The target is a DUF4440 domain-containing protein from Sphingobacteriaceae, possibly a single domain of it.

Target sequence: MEREILKLEEQIVAAILSSDVAVLDHVLHDQLVFVNHLGMTLSKKQDLAPHITGDLKITGLVASDLQLRVFGDTCVVLVTKDIRGSYLNQPFDSKLKFTRIWKSFDGNWKVIAASSVPVG

Starting nanobody, numbered sequentially: EVQLVESGGGLVQPGRSLTLSCAASGFTIRGQAMGWYRQAPGKQRELVAAILEDTTYYADSVKGRFTISRDNAKNSIYLQMNSLRPEDTALYYCAIIGRVGGYVILVKGSGYWGQGTQVTVSS

Predicted complex (target, then binder):
């Protein structure tokens, strides 16, 4: 269970780096809610859009300080991500701490909620 | 080539209203996170309002007084500023905020800024 979530978190990193929308679509629940540090609520569709359009290109994504807490069919993940890339051909870097909620649906883990805050 | 052109600033008395406009070219604003920043003399640039589709953000200092809106057909965003105060005096910039997955990234500079439009609130 804990090992399975760790593999899924690694798959998300690889999918973001390659803009693999099929993998992201699979691991994100259709009713995903994401709240960013500005209090904006984002849907799964909004989360995937920059990868689909090609506006977003991630060139580096490094995870650190990963913590998991398992509550039966639910897992809370805390992880810090150092992100580098370009958006509309403008370079950026950012360091964000994420809270991600995974829920099992008949053995299939999906992200149902997430939030992020800037760090550093 | 991405361009953002702000307009609508001016000198106004306290309590009055202004509408700022931002015309975008070289990209389609539909699906982008867009925002208004301001920079007062001697201060750092601060995010005032942001919009992504129907989701909005407002800084506490402007909540209830400012409204951001978007017109995809005109490829433009707007900032309606009501009940203006002297502390709203600043150079106002339109910006692409930038996004990484479901994240609105407030990078220290997205690199896509307009030239700004001056708003001065003085009696």
């Amino acid at each position: 269970m804990e090992r399975e979530i760790l593999k899924l978190e690694e798959q998300i990193v690889a999918a973001i780096l390659s803009s693999d929308v099929a993998v992201l679509d699979h691991v994100l629940h259709d009713q995903l809610v994401f709240v960013n540090h500005l209090g904006m609520t984002l849907s799964k569709k909004q989360d995937l859009a920059p990868h689909i359009t090609g506006d977003l290109k991630i060139t580096g994504l490094v995870a650190s300080d990963l913590q998991l807490r398992v509550f039966g069919d639910t897992c809370v993940v805390l992880v810090t991500k150092d992100i580098r890339g370009s958006y509309l051909n403008q370079p950026f870097d950012s360091k964000l701490k994420f809270t991600r909620i995974w829920k099992s649906f008949d053995g299939n883990w999906k992200v149902i909620a997430a939030s992020s805050v800037p760090v550093g | 080539e991405v361009q953002l052109v702000e307009s609508g600033g001016g000198l106004v008395q306290p309590g009055r209203s202004l509408t700022l406009s931002c015309a975008a070219s070289g990209f389609t604003i539909r699906g982008q996170a867009m925002g208004w920043y301001r920079q007062a003399p001697g201060k750092q640039r601060e995010l005032v309002a942001a919009i992504l589709e129907d989701t909005t953000y407002y800084a506490d200092s402007v909540k209830g007084r400012f409204t951001i809106s978007r017109d995809n057909a005109k490829n433009s965003i707007y900032l309606q500023m009501n009940s203006l105060r002297p502390e709203d005096t600043a150079l106002y910039y339109c910006a692409i905020i930038g996004r990484v997955g479901g994240y609105v990234i407030l990078v220290k500079g997205s690199g896509y800024w307009g030239q700004g439009t001056q708003v001065t609130v003085s009696s």

All structures and binding effects here are model predictions, and experiments might show something different.

Gln32His, in the binder's CDR1, makes computed binding go up. The glutamine hydrogen-bonds to target Asp55 and Tyr87. Histidine keeps the bond to Tyr87 and lies against Asp55, Tyr87 and Leu88, so broader contact from the ring may outweigh the lost bond. This mutant becomes the parent.

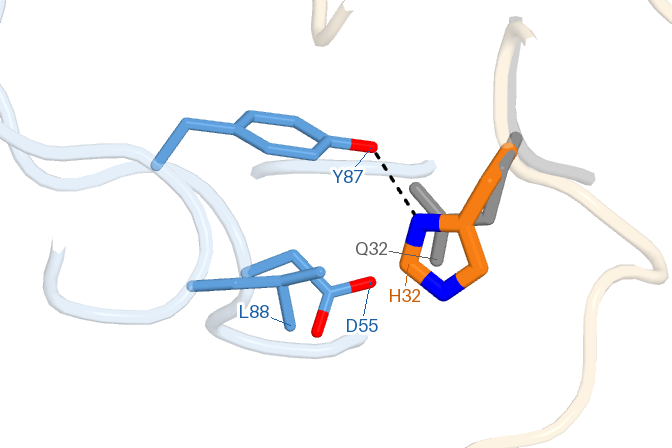
Gln32His, with the old side chain in gray, the new one in orange, and target Asp55, Tyr87 and Leu88 in blue. The close-ups each come from a single predicted structure, whose polar contacts are dashed; some don't hold up in repeat predictions, and the text doesn't count them.

With Gly101Tyr in CDR3, predicted affinity is lower, and the parent keeps its glycine. That residue only grazes the target, whereas tyrosine reaches target Ile16, Ile83 and Phe98 and hydrogen-bonds to His51. The added contacts do not explain the drop, though the loop may need glycine's flexibility.

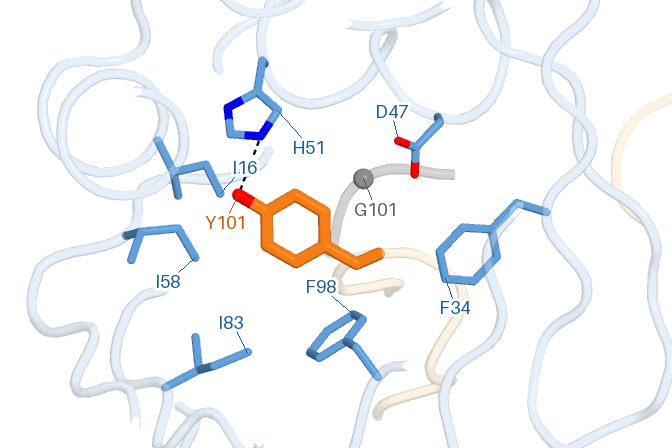
Gly101Tyr among target residues including Ile16, His51, Ile83 and Phe98.

Ile105Phe, also in CDR3, is expected to help and is carried forward. The parent's isoleucine merely brushes target His37, while phenylalanine settles against target Tyr87 and Phe92. Pairing with these aromatic rings probably more than repays the loss of a backbone hydrogen bond from binder Gly102 to target Asp47.

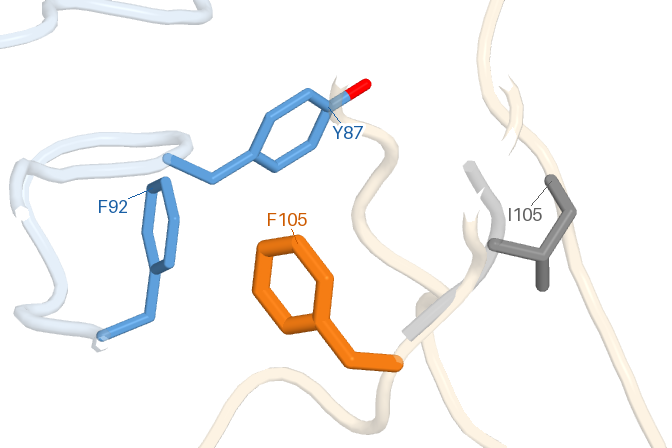
Ile105Phe beside target Tyr87 and Phe92, with the old binder laid onto the new pose.

The modelled interaction gets weaker with Gly102Tyr, which is set aside. In the parent, the backbone of this CDR3 glycine hydrogen-bonds to target Asn36. Tyrosine gives up that bond and rests against target Phe34, suggesting that the loop has to adjust to house a ring.

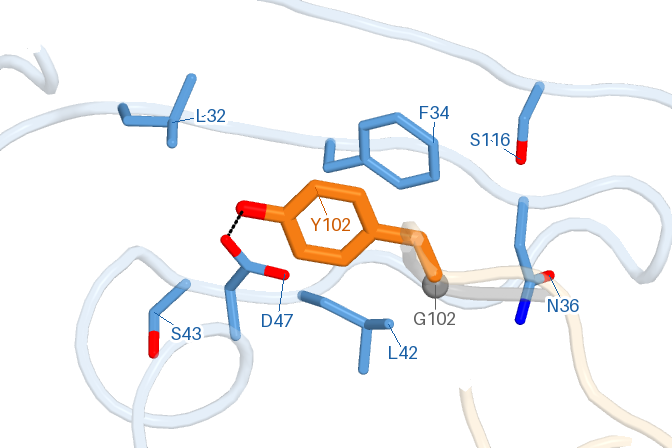
Gly102Tyr with nearby target residues, including Phe34, Asn36 and Asp47.

Arg99Gly is predicted to be very harmful, so CDR3 keeps its arginine. That side chain hydrogen-bonds to the backbone of target Gln46 and leans on Pro50, both in a helix, while glycine makes almost no contact. The binder also shifts, and its Tyr57, Val100 and Gly102 lose their respective contacts with target Met40, Phe92 and Asn36. The arginine may help anchor the loop.

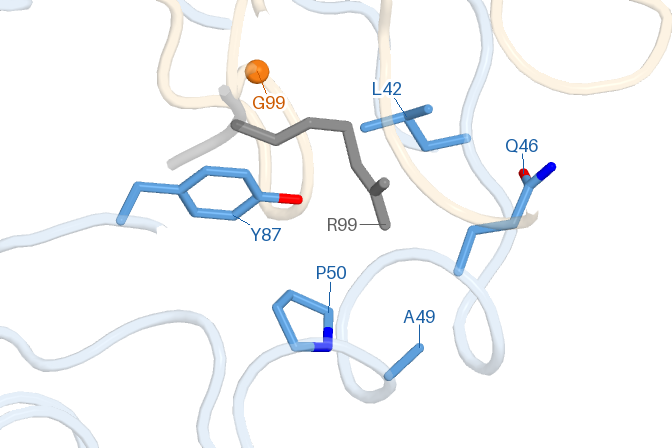
Arg99Gly near target Leu42, Gln46, Ala49, Pro50 and Tyr87.

Computed binding goes down sharply with Val107Tyr, and the parent is unchanged. This CDR3 valine sits against target Tyr87 and Gln90, but tyrosine finds no lasting contact. Binder Phe105 also comes away from target Tyr87, and binder Tyr103 from target Ser94. The larger side chain seems not to fit, unsettling its neighbours.

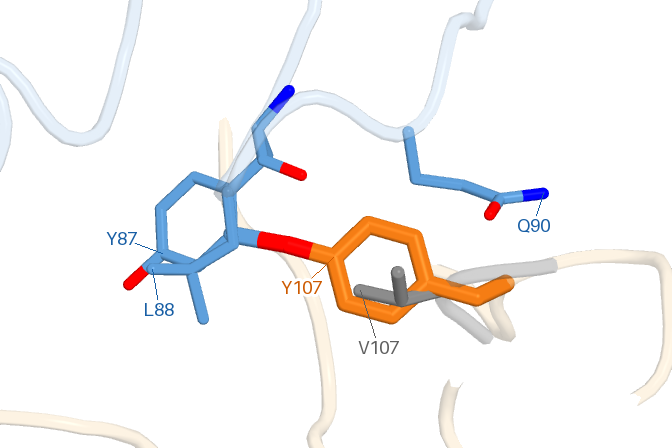
Val107Tyr alongside target Tyr87, Leu88 and Gln90.

In CDR2, Leu52His gives a much lower predicted affinity and is dropped. Leucine makes a hydrophobic contact with target Leu42, on a strand, whereas the more polar histidine lies against target Gln46 instead. Losing the leucine pairing is the likely cost.

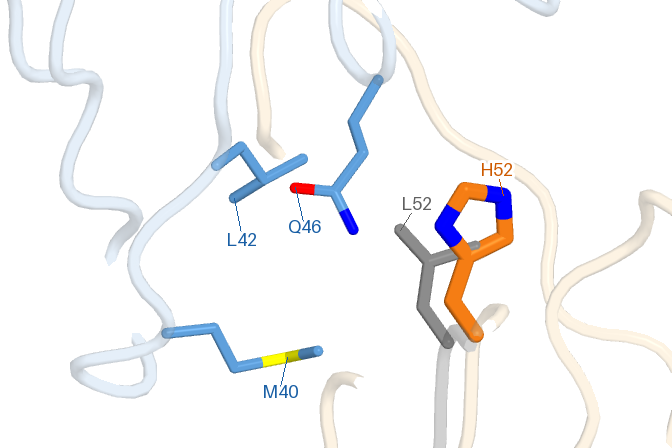
Leu52His with target Met40, Leu42 and Gln46.

Gly102His is expected to hurt and is not kept. Histidine preserves the backbone hydrogen bond to target Asn36, adds bonds to Asp47 and Ser116, and touches Phe34, Leu42 and Phe98, although binder Tyr103 loses target Ser94. A broken Asn36 bond therefore cannot account for both mutants at this position. More plausibly, a ring here crowds or strains the loop.

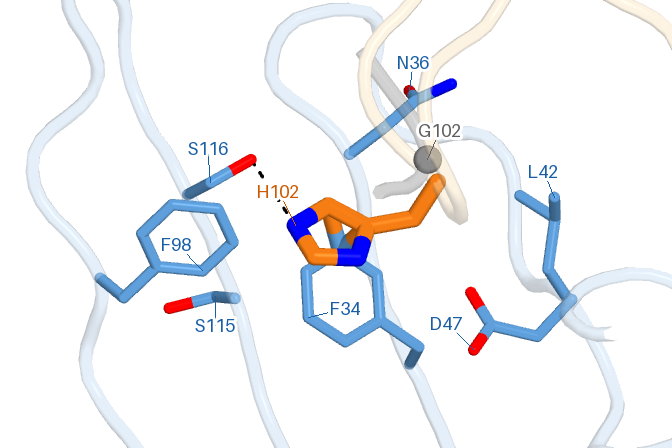
Gly102His amid target residues including Phe34, Asn36, Asp47 and Ser116.

Glu53Ser is predicted to be harmless but brings no gain, so glutamate stays in CDR2. It touches and hydrogen-bonds to target Gln46, which the shorter serine scarcely reaches. That bond appears to be worth little. Binder Tyr103 again leaves target Ser94, so this loss alone is unlikely to explain the earlier declines.

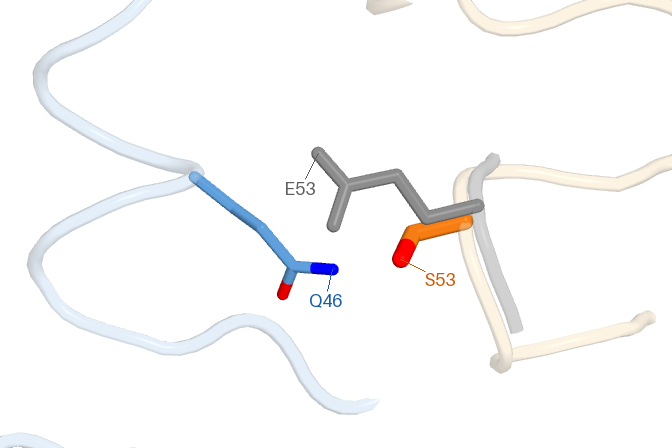
Glu53Ser next to target Gln46.

Computed binding holds about level with Val100Leu in CDR3, and the parent retains valine. Both side chains contact target Leu56 and Ile83, with leucine exchanging Phe92 for Ile58, while binder Gly102 regains its backbone bond to target Asp47. This hydrophobic patch seems to accept either aliphatic shape.

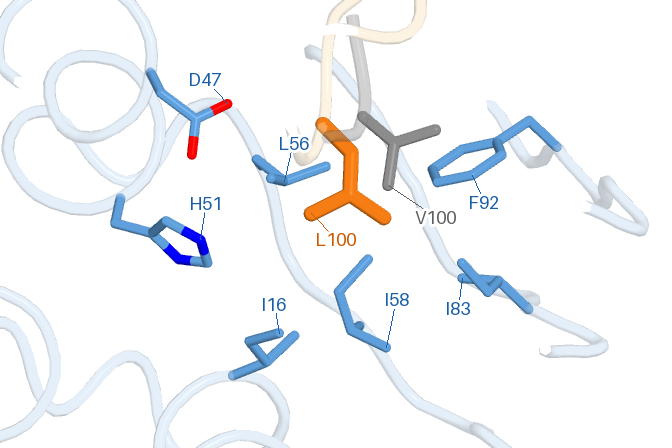
Val100Leu among target residues including Leu56, Ile58, Ile83 and Phe92.

Arg99Ala makes the modelled interaction much weaker and is discarded. Alanine reaches neither the backbone of target Gln46 nor Pro50, and only skims Tyr87. Binder His32 gains a hydrogen bond to target Asp55, and binder Leu52 meets target Gln46, without making up the difference. Since alanine fares like glycine, the missing arginine side chain is a likelier cause than extra backbone freedom.

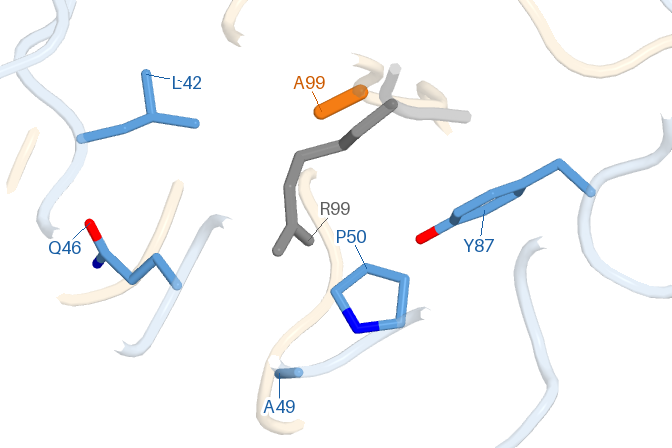
Arg99Ala with target Leu42, Gln46, Ala49, Pro50 and Tyr87.

With Val104Phe in CDR3, predicted affinity is much higher, and this mutant becomes the parent. Valine contacts target Leu38, while phenylalanine spans both Leu38 and Met40. Binder Leu47, in the framework, also comes against target Leu38, and binder Leu52 against target Gln46. Fuller burial of the nonpolar leucine and methionine probably drives the gain.

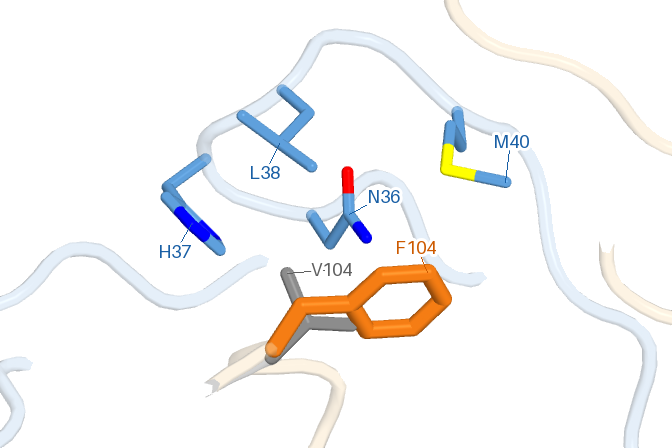
Val104Phe beside target Asn36, His37, Leu38 and Met40.

When Arg99Ala is made in this new parent, computed binding goes down, though less steeply than before, and arginine stays. The contacts with the target's Gln46 backbone and Pro50 vanish again. Binder Leu52 and Glu53 also lose target Leu42 and Gln46, respectively, while binder Thr55 picks up a hydrogen bond to Gln46. The binder's Phe104 may cushion the loss.

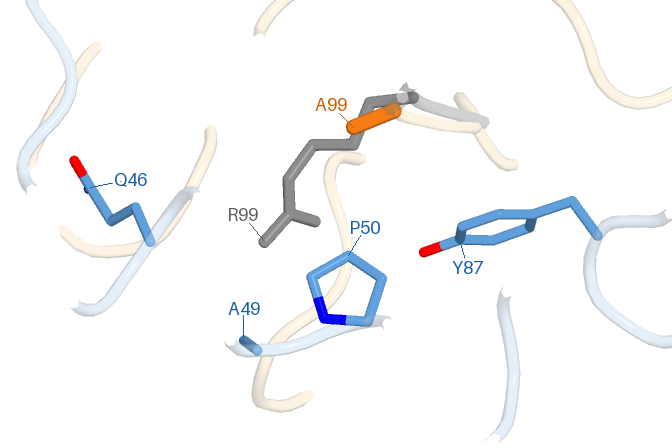
Arg99Ala near target Gln46, Ala49, Pro50 and Tyr87.

Phe105Gly is predicted to be harmful and is not adopted. Removing the ring ends its packing with target Tyr87 and Phe92 and leaves this position without a stable contact. Binder Val100 also loses target Ile83, and binder Gly101 its backbone bond to target Ser116. Although other contacts form, the ring appears to matter both as a contact and as a support for CDR3.

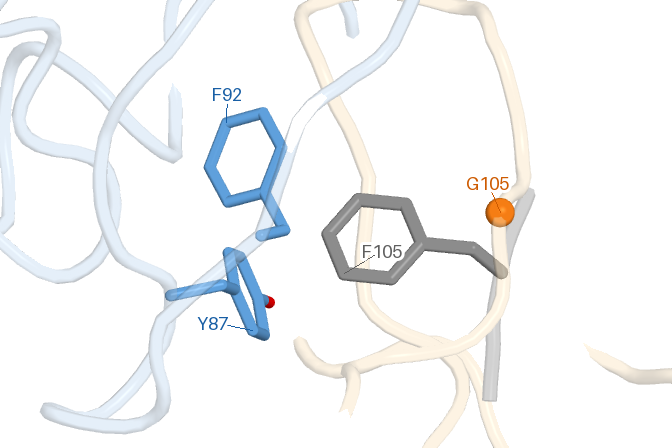
Phe105Gly with target Tyr87 and Phe92.

Thr55Phe, in CDR2, weakens the modelled interaction, so threonine remains. The threonine rests on target Met40, whereas phenylalanine lies against target Gln46. Trading a nonpolar partner for a polar one is presumably a poor use of a large hydrophobic ring.

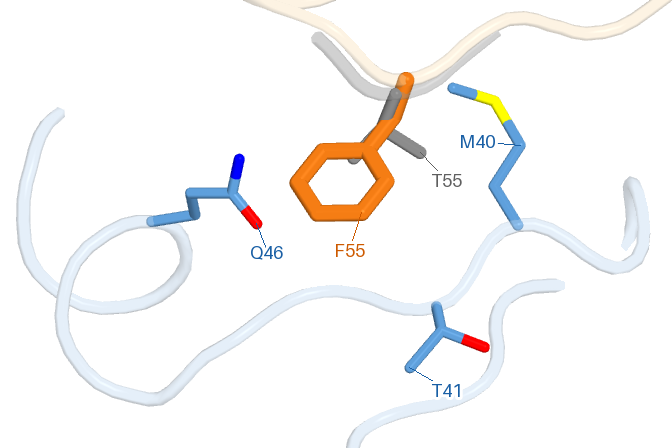
Thr55Phe alongside target Met40, Thr41 and Gln46.

His32Phe leaves predicted affinity about the same, and histidine is retained. In this parent, histidine contacts only target Leu88. Phenylalanine keeps that contact and adds Asp55, and binder Ile96 also meets target Leu88. The tie suggests that a flat ring matters more here than the ability to hydrogen-bond.

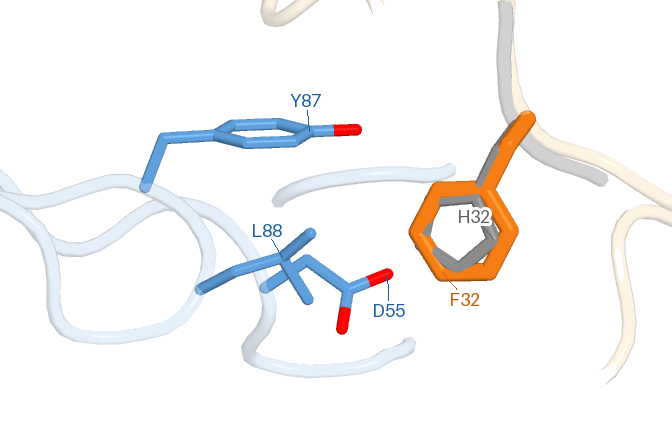
His32Phe near target Asp55, Tyr87 and Leu88.

Leu52Asp is expected to hurt, and the parent stands. Leucine touches target Leu42 and Gln46. Aspartate stays against Gln46 and bonds to it through its own backbone, but leaves Leu42, while binder Thr55 replaces Glu53 as a hydrogen-bond partner of target Gln46. As with histidine, a polar residue seems unable to stand in for the hydrophobic contact.

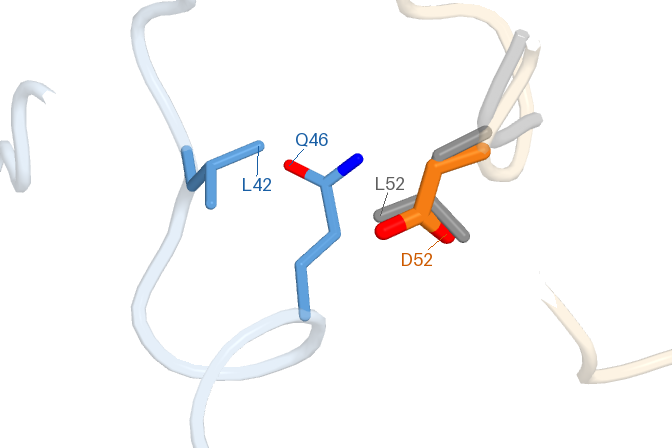
Leu52Asp beside target Leu42 and Gln46.

The best design in the series is Gln32His/Val104Phe/Ile105Phe. Its predicted affinity is much higher than that of the starting nanobody, and its interface is modelled with confidence.

Final sequence: EVQLVESGGGLVQPGRSLTLSCAASGFTIRGHAMGWYRQAPGKQRELVAAILEDTTYYADSVKGRFTISRDNAKNSIYLQMNSLRPEDTALYYCAIIGRVGGYFFLVKGSGYWGQGTQVTVSS

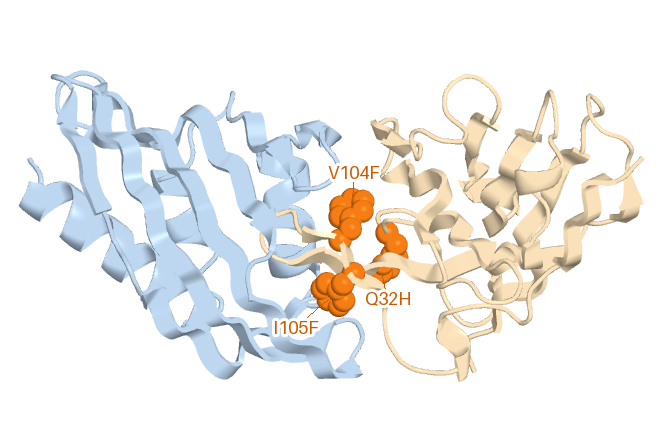
The final complex, with the target in pale blue, the binder in pale orange, and the side chains that differ from the start as orange spheres.

Against this target, the predictions favor a binder whose CDR3 covers the nonpolar patches. They prefer phenylalanine at binder position 104, over target Leu38 and Met40, and at 105, against target Tyr87 and Phe92. They also depend strongly on binder Arg99 reaching the helix at target Gln46 and Pro50, on a compact Val107 beside target Tyr87 and Gln90, and on a hydrophobic Leu52 in CDR2 against target Leu42. There is more latitude at binder position 32 (histidine or phenylalanine), 100 (valine or leucine) and 53 (glutamate or serine).

In the binder, the predictions disfavor trimming Arg99 or Phe105, making Leu52 polar, and placing rings at Thr55, Gly101, Gly102 or Val107. The two glycines are best left small, since bulky replacements can add contacts and still lower computed binding.